Interviewer: The target is a DUF4258 domain-containing protein from the Microgenomates group. Its site mixes charged helical residues with greasy and aromatic side chains on strands and loops. How can a minibinder satisfy both kinds of chemistry?

Target: MGFKYGNAIWTDHALQRLKERGLKIEVALAAFNSPQESRPGNIPGSTVYYRTWENDRVEVVGKQNEKGEWIILSVWSRKVENSKWTGKLPWWKSLLKEILGK

Starting binder: SQYQQTAAAALAAGISAEDAQHYLNLPYLRQYHINDFRRARSRRDRDFAMDEIRDYSRKIREFERRVRRAQQ

The two are predicted to dock like this:
């Protein structure tokens, strides 16, 4: 069974990956809903959604089931060298404030 | 394919369709990290990708053992 969060159902594997990578589900959801880039995934019928904040690139694999519901199959993040840190709140804290509202 | 045959055997042995489908996804998920390993420009990125590849390979083997045990 999956865990419903936001507009998607998260597989046990995806939840485990979030935990292993210290990645907040809200951040992965934001990458899924507001990606900078998307590409067809390796799993048939899947799409990979990409978003980079500062030096963290988040990648989310999603696929729709027969009912049209979005299933998040896996997530991960990695460090990238193309960002400068501004010294303010960690970017994910600022993003969480935007996602959750005020 | 070998993966499809194992998934079918899993279903016949009473393993859930959800778990069998996850097994079928594992080689595809591993492939992202194989691709990253091939493109890695640093030791850190290469090591990260290799760890992921090994983890998925272990999950594949563990499921295959589970199926064999379920078949007796």

Designer: Its second helix lies against the target's Ile43 and Trp76, while its third faces the target's Arg17 and Arg21. All structures and outcomes here are computed predictions, with nothing measured. Each step mutates the incumbent, the best binder so far.

Interviewer: What does L29H do, in the second helix?

Designer: It is predicted to be very harmful. The binder's Leu29 rests against the target's Ile43 and Ser74, and histidine leaves no reliable binding arrangement. A polar ring probably suits that snug spot poorly.

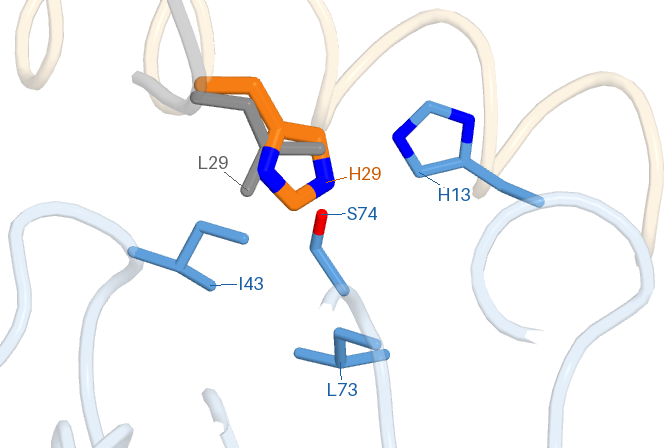
L29H is shown near the target's His13, Ile43, Leu73 and Ser74, with the old side chain gray, the new one orange and target residues blue. Here and below, any dashes link polar atoms that lie close in one sampled model; the text follows the consensus of the predictions, so the two can differ.

Interviewer: And Y28F, next door?

Designer: It ranks lower. The binder's Tyr28 touches the target's Asn42, Ile43 and Pro44, and the complex becomes uncertain with phenylalanine. Tyrosine's hydrogen bond to Asn42 uses its backbone, so the contacts don't explain why removing the hydroxyl matters.

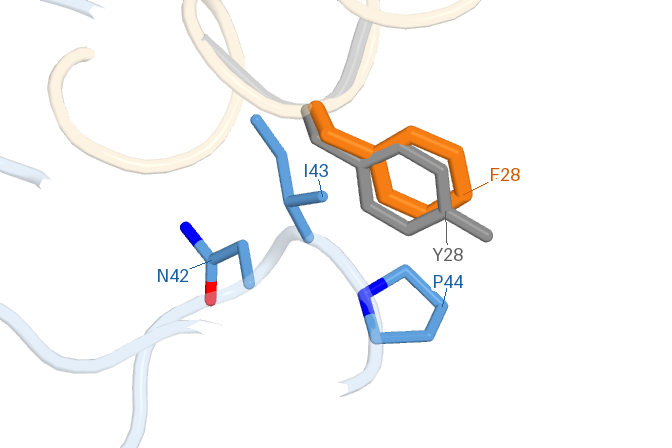
Y28F is shown with the target's Asn42, Ile43 and Pro44.

Interviewer: What about H33T?

Designer: That comes out far behind in the prediction. The binder's His33 leans on the target's Trp76, and the threonine variant has no dependable placement. A short, branched side chain may be unable to replace that ring contact.

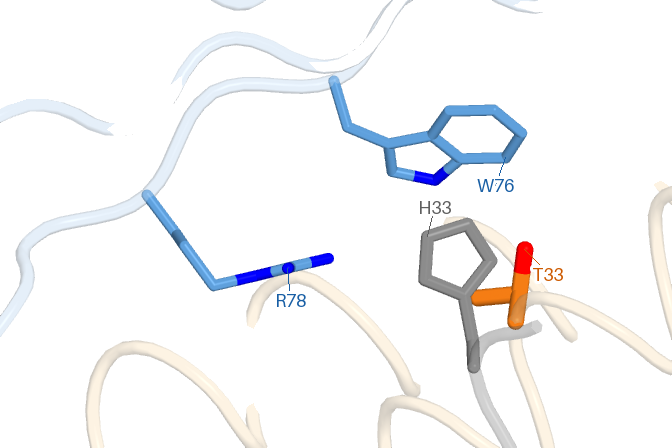
H33T is shown with the target's Trp76 and Arg78.

Interviewer: How does N25H+H33I fare?

Designer: It is expected to be a much weaker binder. The mutations replace Asn25, against the target's Ile43, and His33, against its Trp76. The new complex is too uncertain to read, and either change could be responsible.

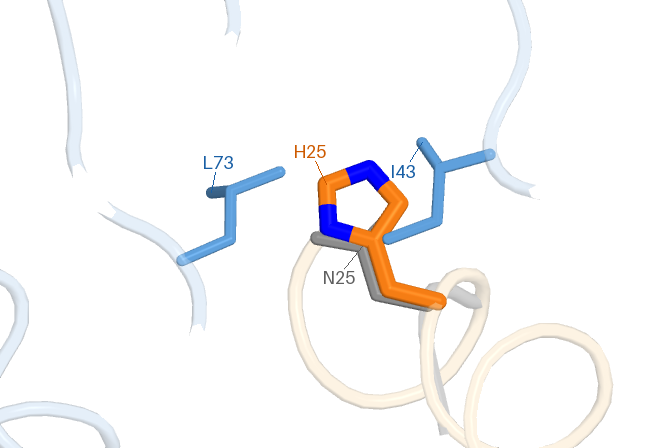
N25H, laid onto the earlier design's pose, is shown with the target's Ile43 and Leu73.

Interviewer: What about D36Q+R44Q, spanning the second and third helices?

Designer: The pair ranks higher and becomes the incumbent. The binder's Asp36 pairs with the target's Arg78 but sits near its Glu59; Gln36 makes no lasting contact. The binder's Arg44 only grazes the target's Lys79, whereas Gln44 lies against it and hydrogen-bonds to its backbone.

Elsewhere, the binder's Asp45 takes up Arg78, and its Tyr32 leaves the target's Asn42 to hydrogen-bond with the target's Tyr50 and Glu59. The binder's Tyr28 loses its bond to Asn42. Relief of like-charge repulsion may help, but neither mutation can be credited alone.

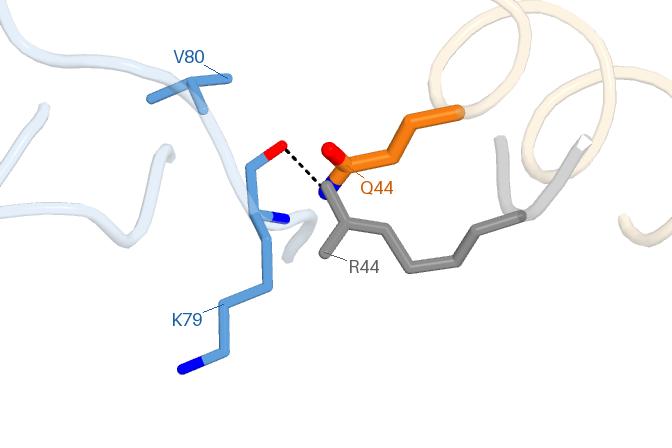
R44Q is shown with the target's Lys79 and Val80.

Interviewer: Next is L29W+H33R.

Designer: It is predicted to bind far more weakly, with no trustworthy arrangement. Tryptophan may crowd leucine's place by the target's Ile43 and Ser74, and arginine may fit its Trp76 less well than histidine. Their effects can't be separated.

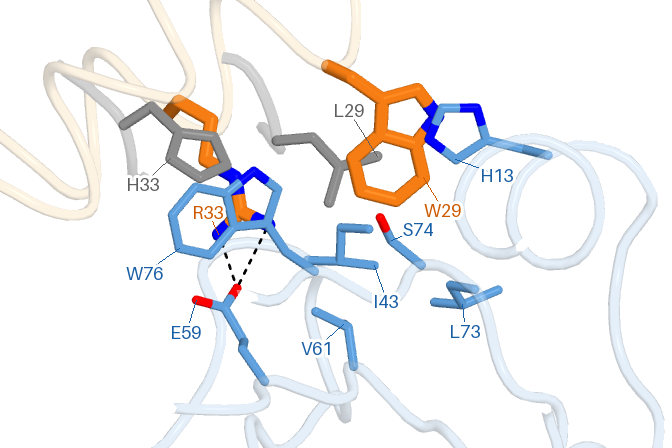
L29W+H33R is shown near the target's Ile43, Ser74 and Trp76.

Interviewer: What happens with D45Q, in the third helix?

Designer: The design ranks much lower. Neutral glutamine cannot keep aspartate's salt bridge to the target's Arg78, and the docking turns uncertain. That charge pair may anchor this end of the interface.

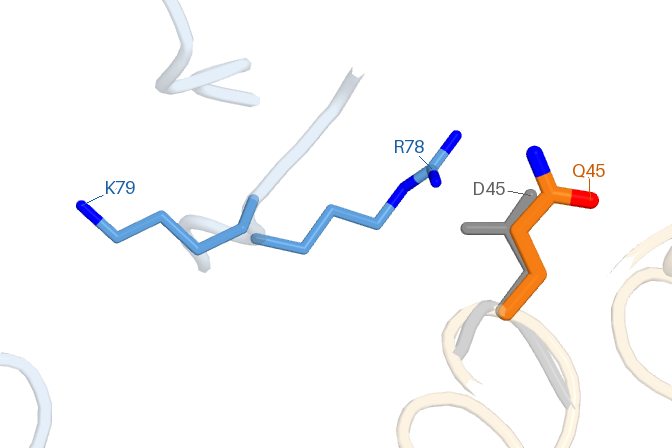
D45Q, laid onto the earlier design's pose, is shown with the target's Arg78 and Lys79.

Interviewer: And E52A, farther along?

Designer: A much weaker binder is expected. Its Glu52 forms salt bridges with the target's Arg17 and Arg21. Alanine has neither the reach nor the charge, which likely explains why no clear complex emerges.

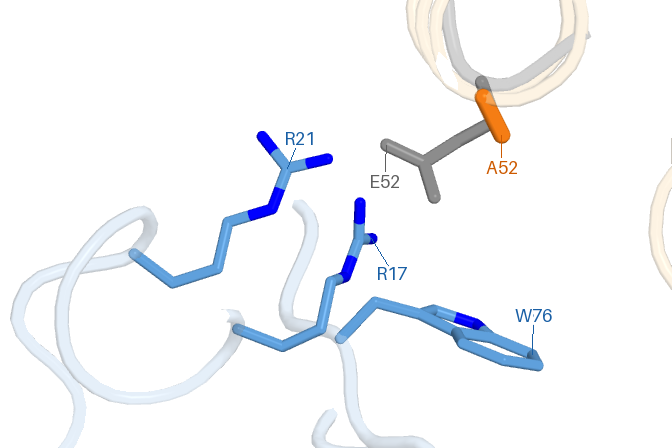
E52A, laid onto the earlier design's pose, is shown with the target's Arg17, Arg21 and Trp76.

Interviewer: How about Y28E+L29Y?

Designer: It falls far behind in the prediction and has no settled placement. Glutamate swaps a ring for a charge beside the target's Ile43 and Pro44, while tyrosine adds bulk near its Ser74. Either could disrupt the fit.

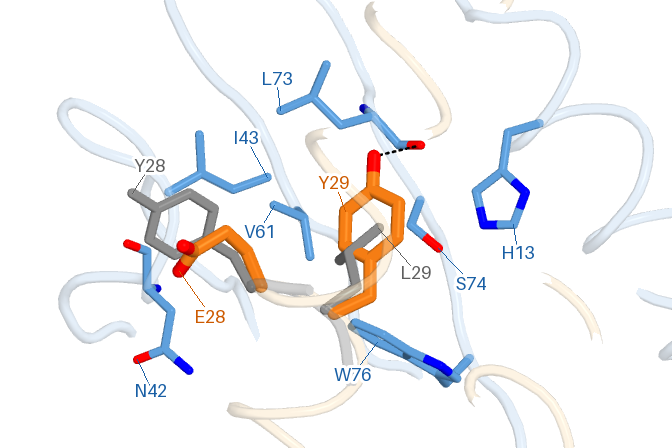
Y28E+L29Y is shown near the target's Asn42, Ile43 and Ser74.

Interviewer: What does L29R do?

Designer: It is predicted to be severely harmful, again leaving the complex unresolved. Arginine brings a long, charged chain to leucine's seat by the target's Ile43 and Ser74. The substitutions here together suggest a need for something compact and nonpolar.

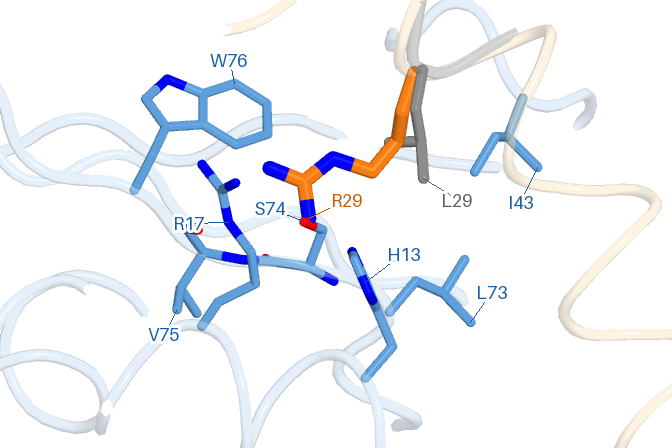
L29R, laid onto the earlier design's pose, is shown near the target's Ile43, Ser74 and Trp76.

Interviewer: And K59Y, in the third helix?

Designer: That is predicted to bind more tightly, and it is carried forward. The binder's Lys59 touches the target's His13 and forms a salt bridge with its Glu20. Tyrosine keeps His13, lies against the target's Arg17, and hydrogen-bonds to Arg17 and Glu20. A neutral ring with a hydroxyl plausibly suits these oppositely charged neighbours. The binder's Asp55 also gains a salt bridge to the target's Arg21, and its Leu29 reaches the target's Trp76.

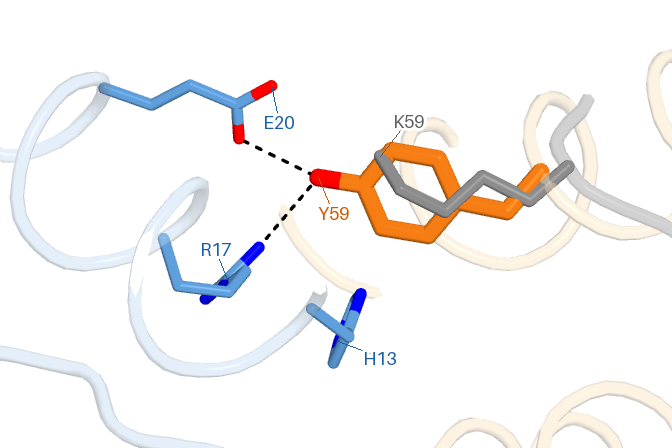
K59Y is shown with the target's His13, Arg17 and Glu20.

Interviewer: What about H22E, in the second helix?

Designer: It comes out ahead in the prediction and becomes the incumbent. The binder's His22 rests on the target's His13; glutamate instead hydrogen-bonds to that residue's backbone and touches the target's Thr11. This bond may outweigh the repulsion from having the binder's Glu22 and Asp19 near the target's Asp12.

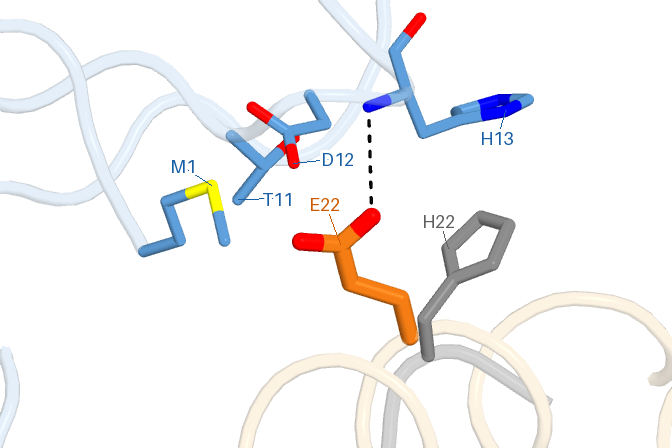
H22E is shown with the target's Met1, Thr11, Asp12 and His13.

Interviewer: How does E22F+D45E compare?

Designer: It ranks far lower. The binder's Phe22 touches the target's His13 but loses the backbone bond. Its Glu45, though still acidic, no longer holds the target's Arg78, and its Arg58 loses a salt bridge to the target's Glu20. Geometry may matter alongside charge, though neither mutation is isolated.

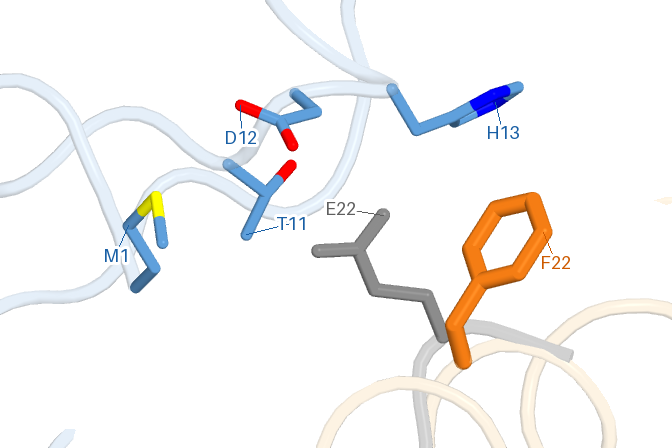
E22F is shown with the target's Met1, Thr11, Asp12 and His13.

Interviewer: And Y32W+Q36E?

Designer: The pair is predicted to be harmless, ranking about level, and the incumbent stays. Tryptophan gives up tyrosine's hydrogen bonds to the target's Tyr50 and Glu59, keeps its Trp76, and spreads over its Gly41, Asn42 and Val48. The binder's Glu36 merely brushes the target's Arg78. Broader packing may offset the lost bonds.

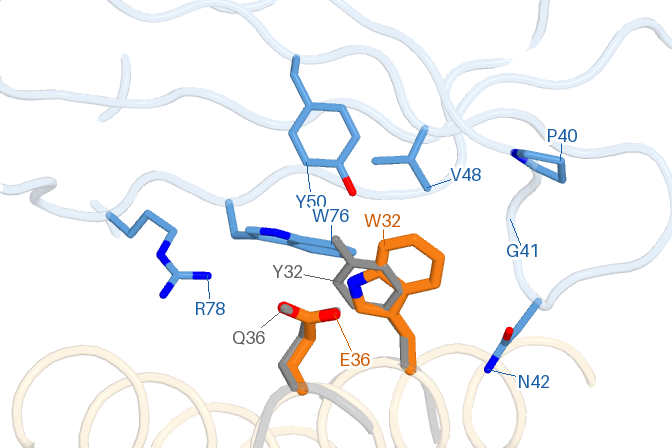
Y32W+Q36E is shown near the target's Asn42, Val48, Trp76 and Arg78.

Interviewer: What comes of H33F+Y56W?

Designer: Binding is predicted to be much weaker. The binder's Phe33 still meets the target's Trp76. Its Trp56 stays against the target's His13 and Arg17 but lacks tyrosine's hydrogen bonds to His13 and Ser74, and its Leu29 also loses Ser74. The missing hydroxyl is a plausible cause, though Phe33 may contribute.

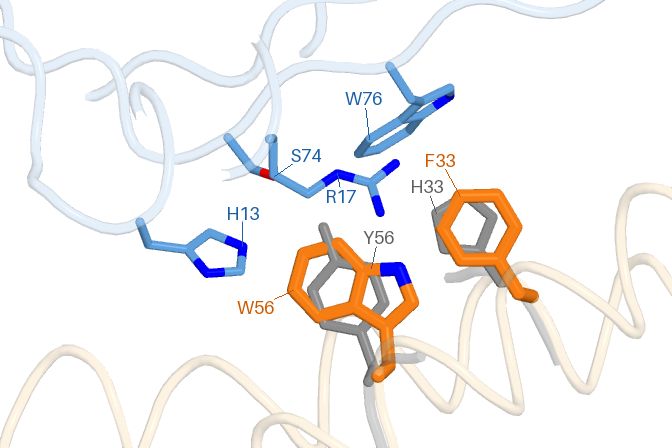
H33F+Y56W is shown with the target's His13, Arg17, Ser74 and Trp76.

Interviewer: What about Y32M?

Designer: It ranks lower. Methionine touches the target's Asn42 and Trp76 but drops the bonds to its Tyr50 and Glu59. The binder's Leu29 also loses Trp76, and its Asp55 loses the target's Arg17. A flexible chain probably compensates less well than tryptophan's broad ring.

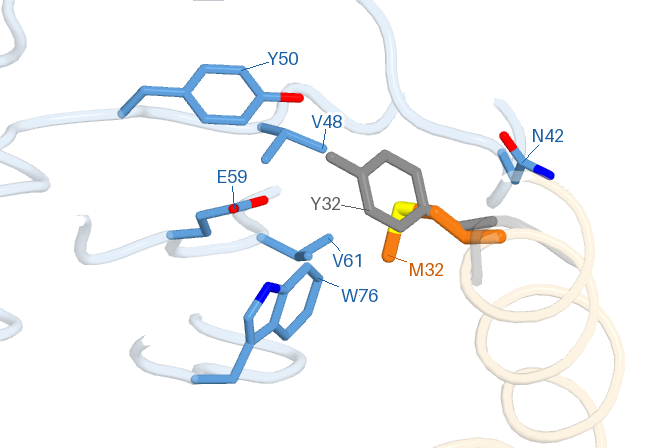
Y32M is shown near the target's Asn42, Tyr50, Glu59 and Trp76.

Interviewer: And Y32R?

Designer: It is predicted to be very harmful. Arginine could in principle pair with the target's Glu59, yet no credible complex appears. An aromatic ring beside the target's Trp76 seems more valuable.

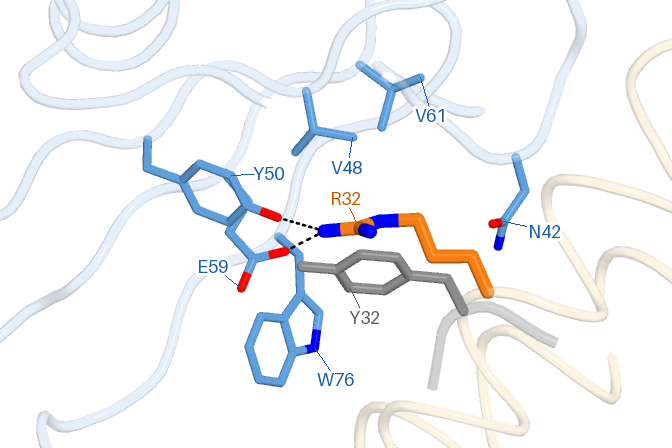
Y32R is shown near the target's Tyr50, Glu59 and Trp76.

Interviewer: How does N25I do?

Designer: It lands far behind in the prediction. Isoleucine keeps asparagine's contact with the target's Ile43 and adds its Leu73, while the binder's Glu22 gains a bond to the backbone of the target's Asp12. These contacts don't explain the drop.

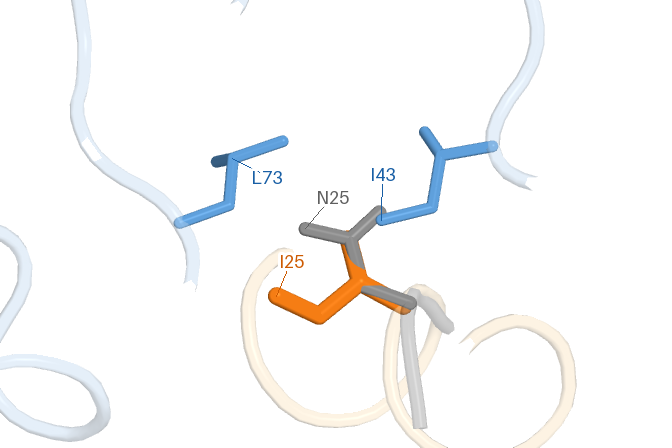
N25I is shown with the target's Ile43 and Leu73.

Interviewer: Which design is best overall?

Designer: The one carrying H22E+D36Q+R44Q+K59Y. It ranks far higher than the start, and its interface is predicted with confidence.

Final binder: SQYQQTAAAALAAGISAEDAQEYLNLPYLRQYHINQFRRARSRQDRDFAMDEIRDYSRYIREFERRVRRAQQ

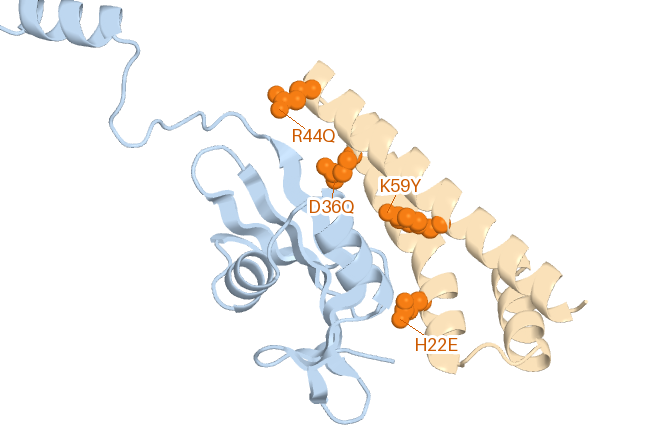
The final complex is shown with the target pale blue, the binder pale orange and side chains that differ from the start as orange spheres.

Interviewer: So what does this target want from a binder?

Designer: Along the binder's second helix, the predictions favor compact, nonpolar Leu29 among Asn25, Tyr28, an aromatic residue at 32 and His33, together covering the target's Ile43 and Trp76. They also favor Glu22, which accepts a hydrogen bond from the target's backbone.

Along the third, they favor Asp45 for the target's Arg78, Glu52 for its Arg17 and Arg21, and tyrosines at 56 and 59 that combine packing with hydrogen bonds around its His13, Arg17 and Glu20. Glutamines at binder positions 36 and 44 are supported only as a pair.

The predictions discourage neutralizing Asp45 or Glu52, putting polar or bulky groups at 29, removing the ring at 32 or 33, and assuming that more greasy contact, as at 25, means a better binder.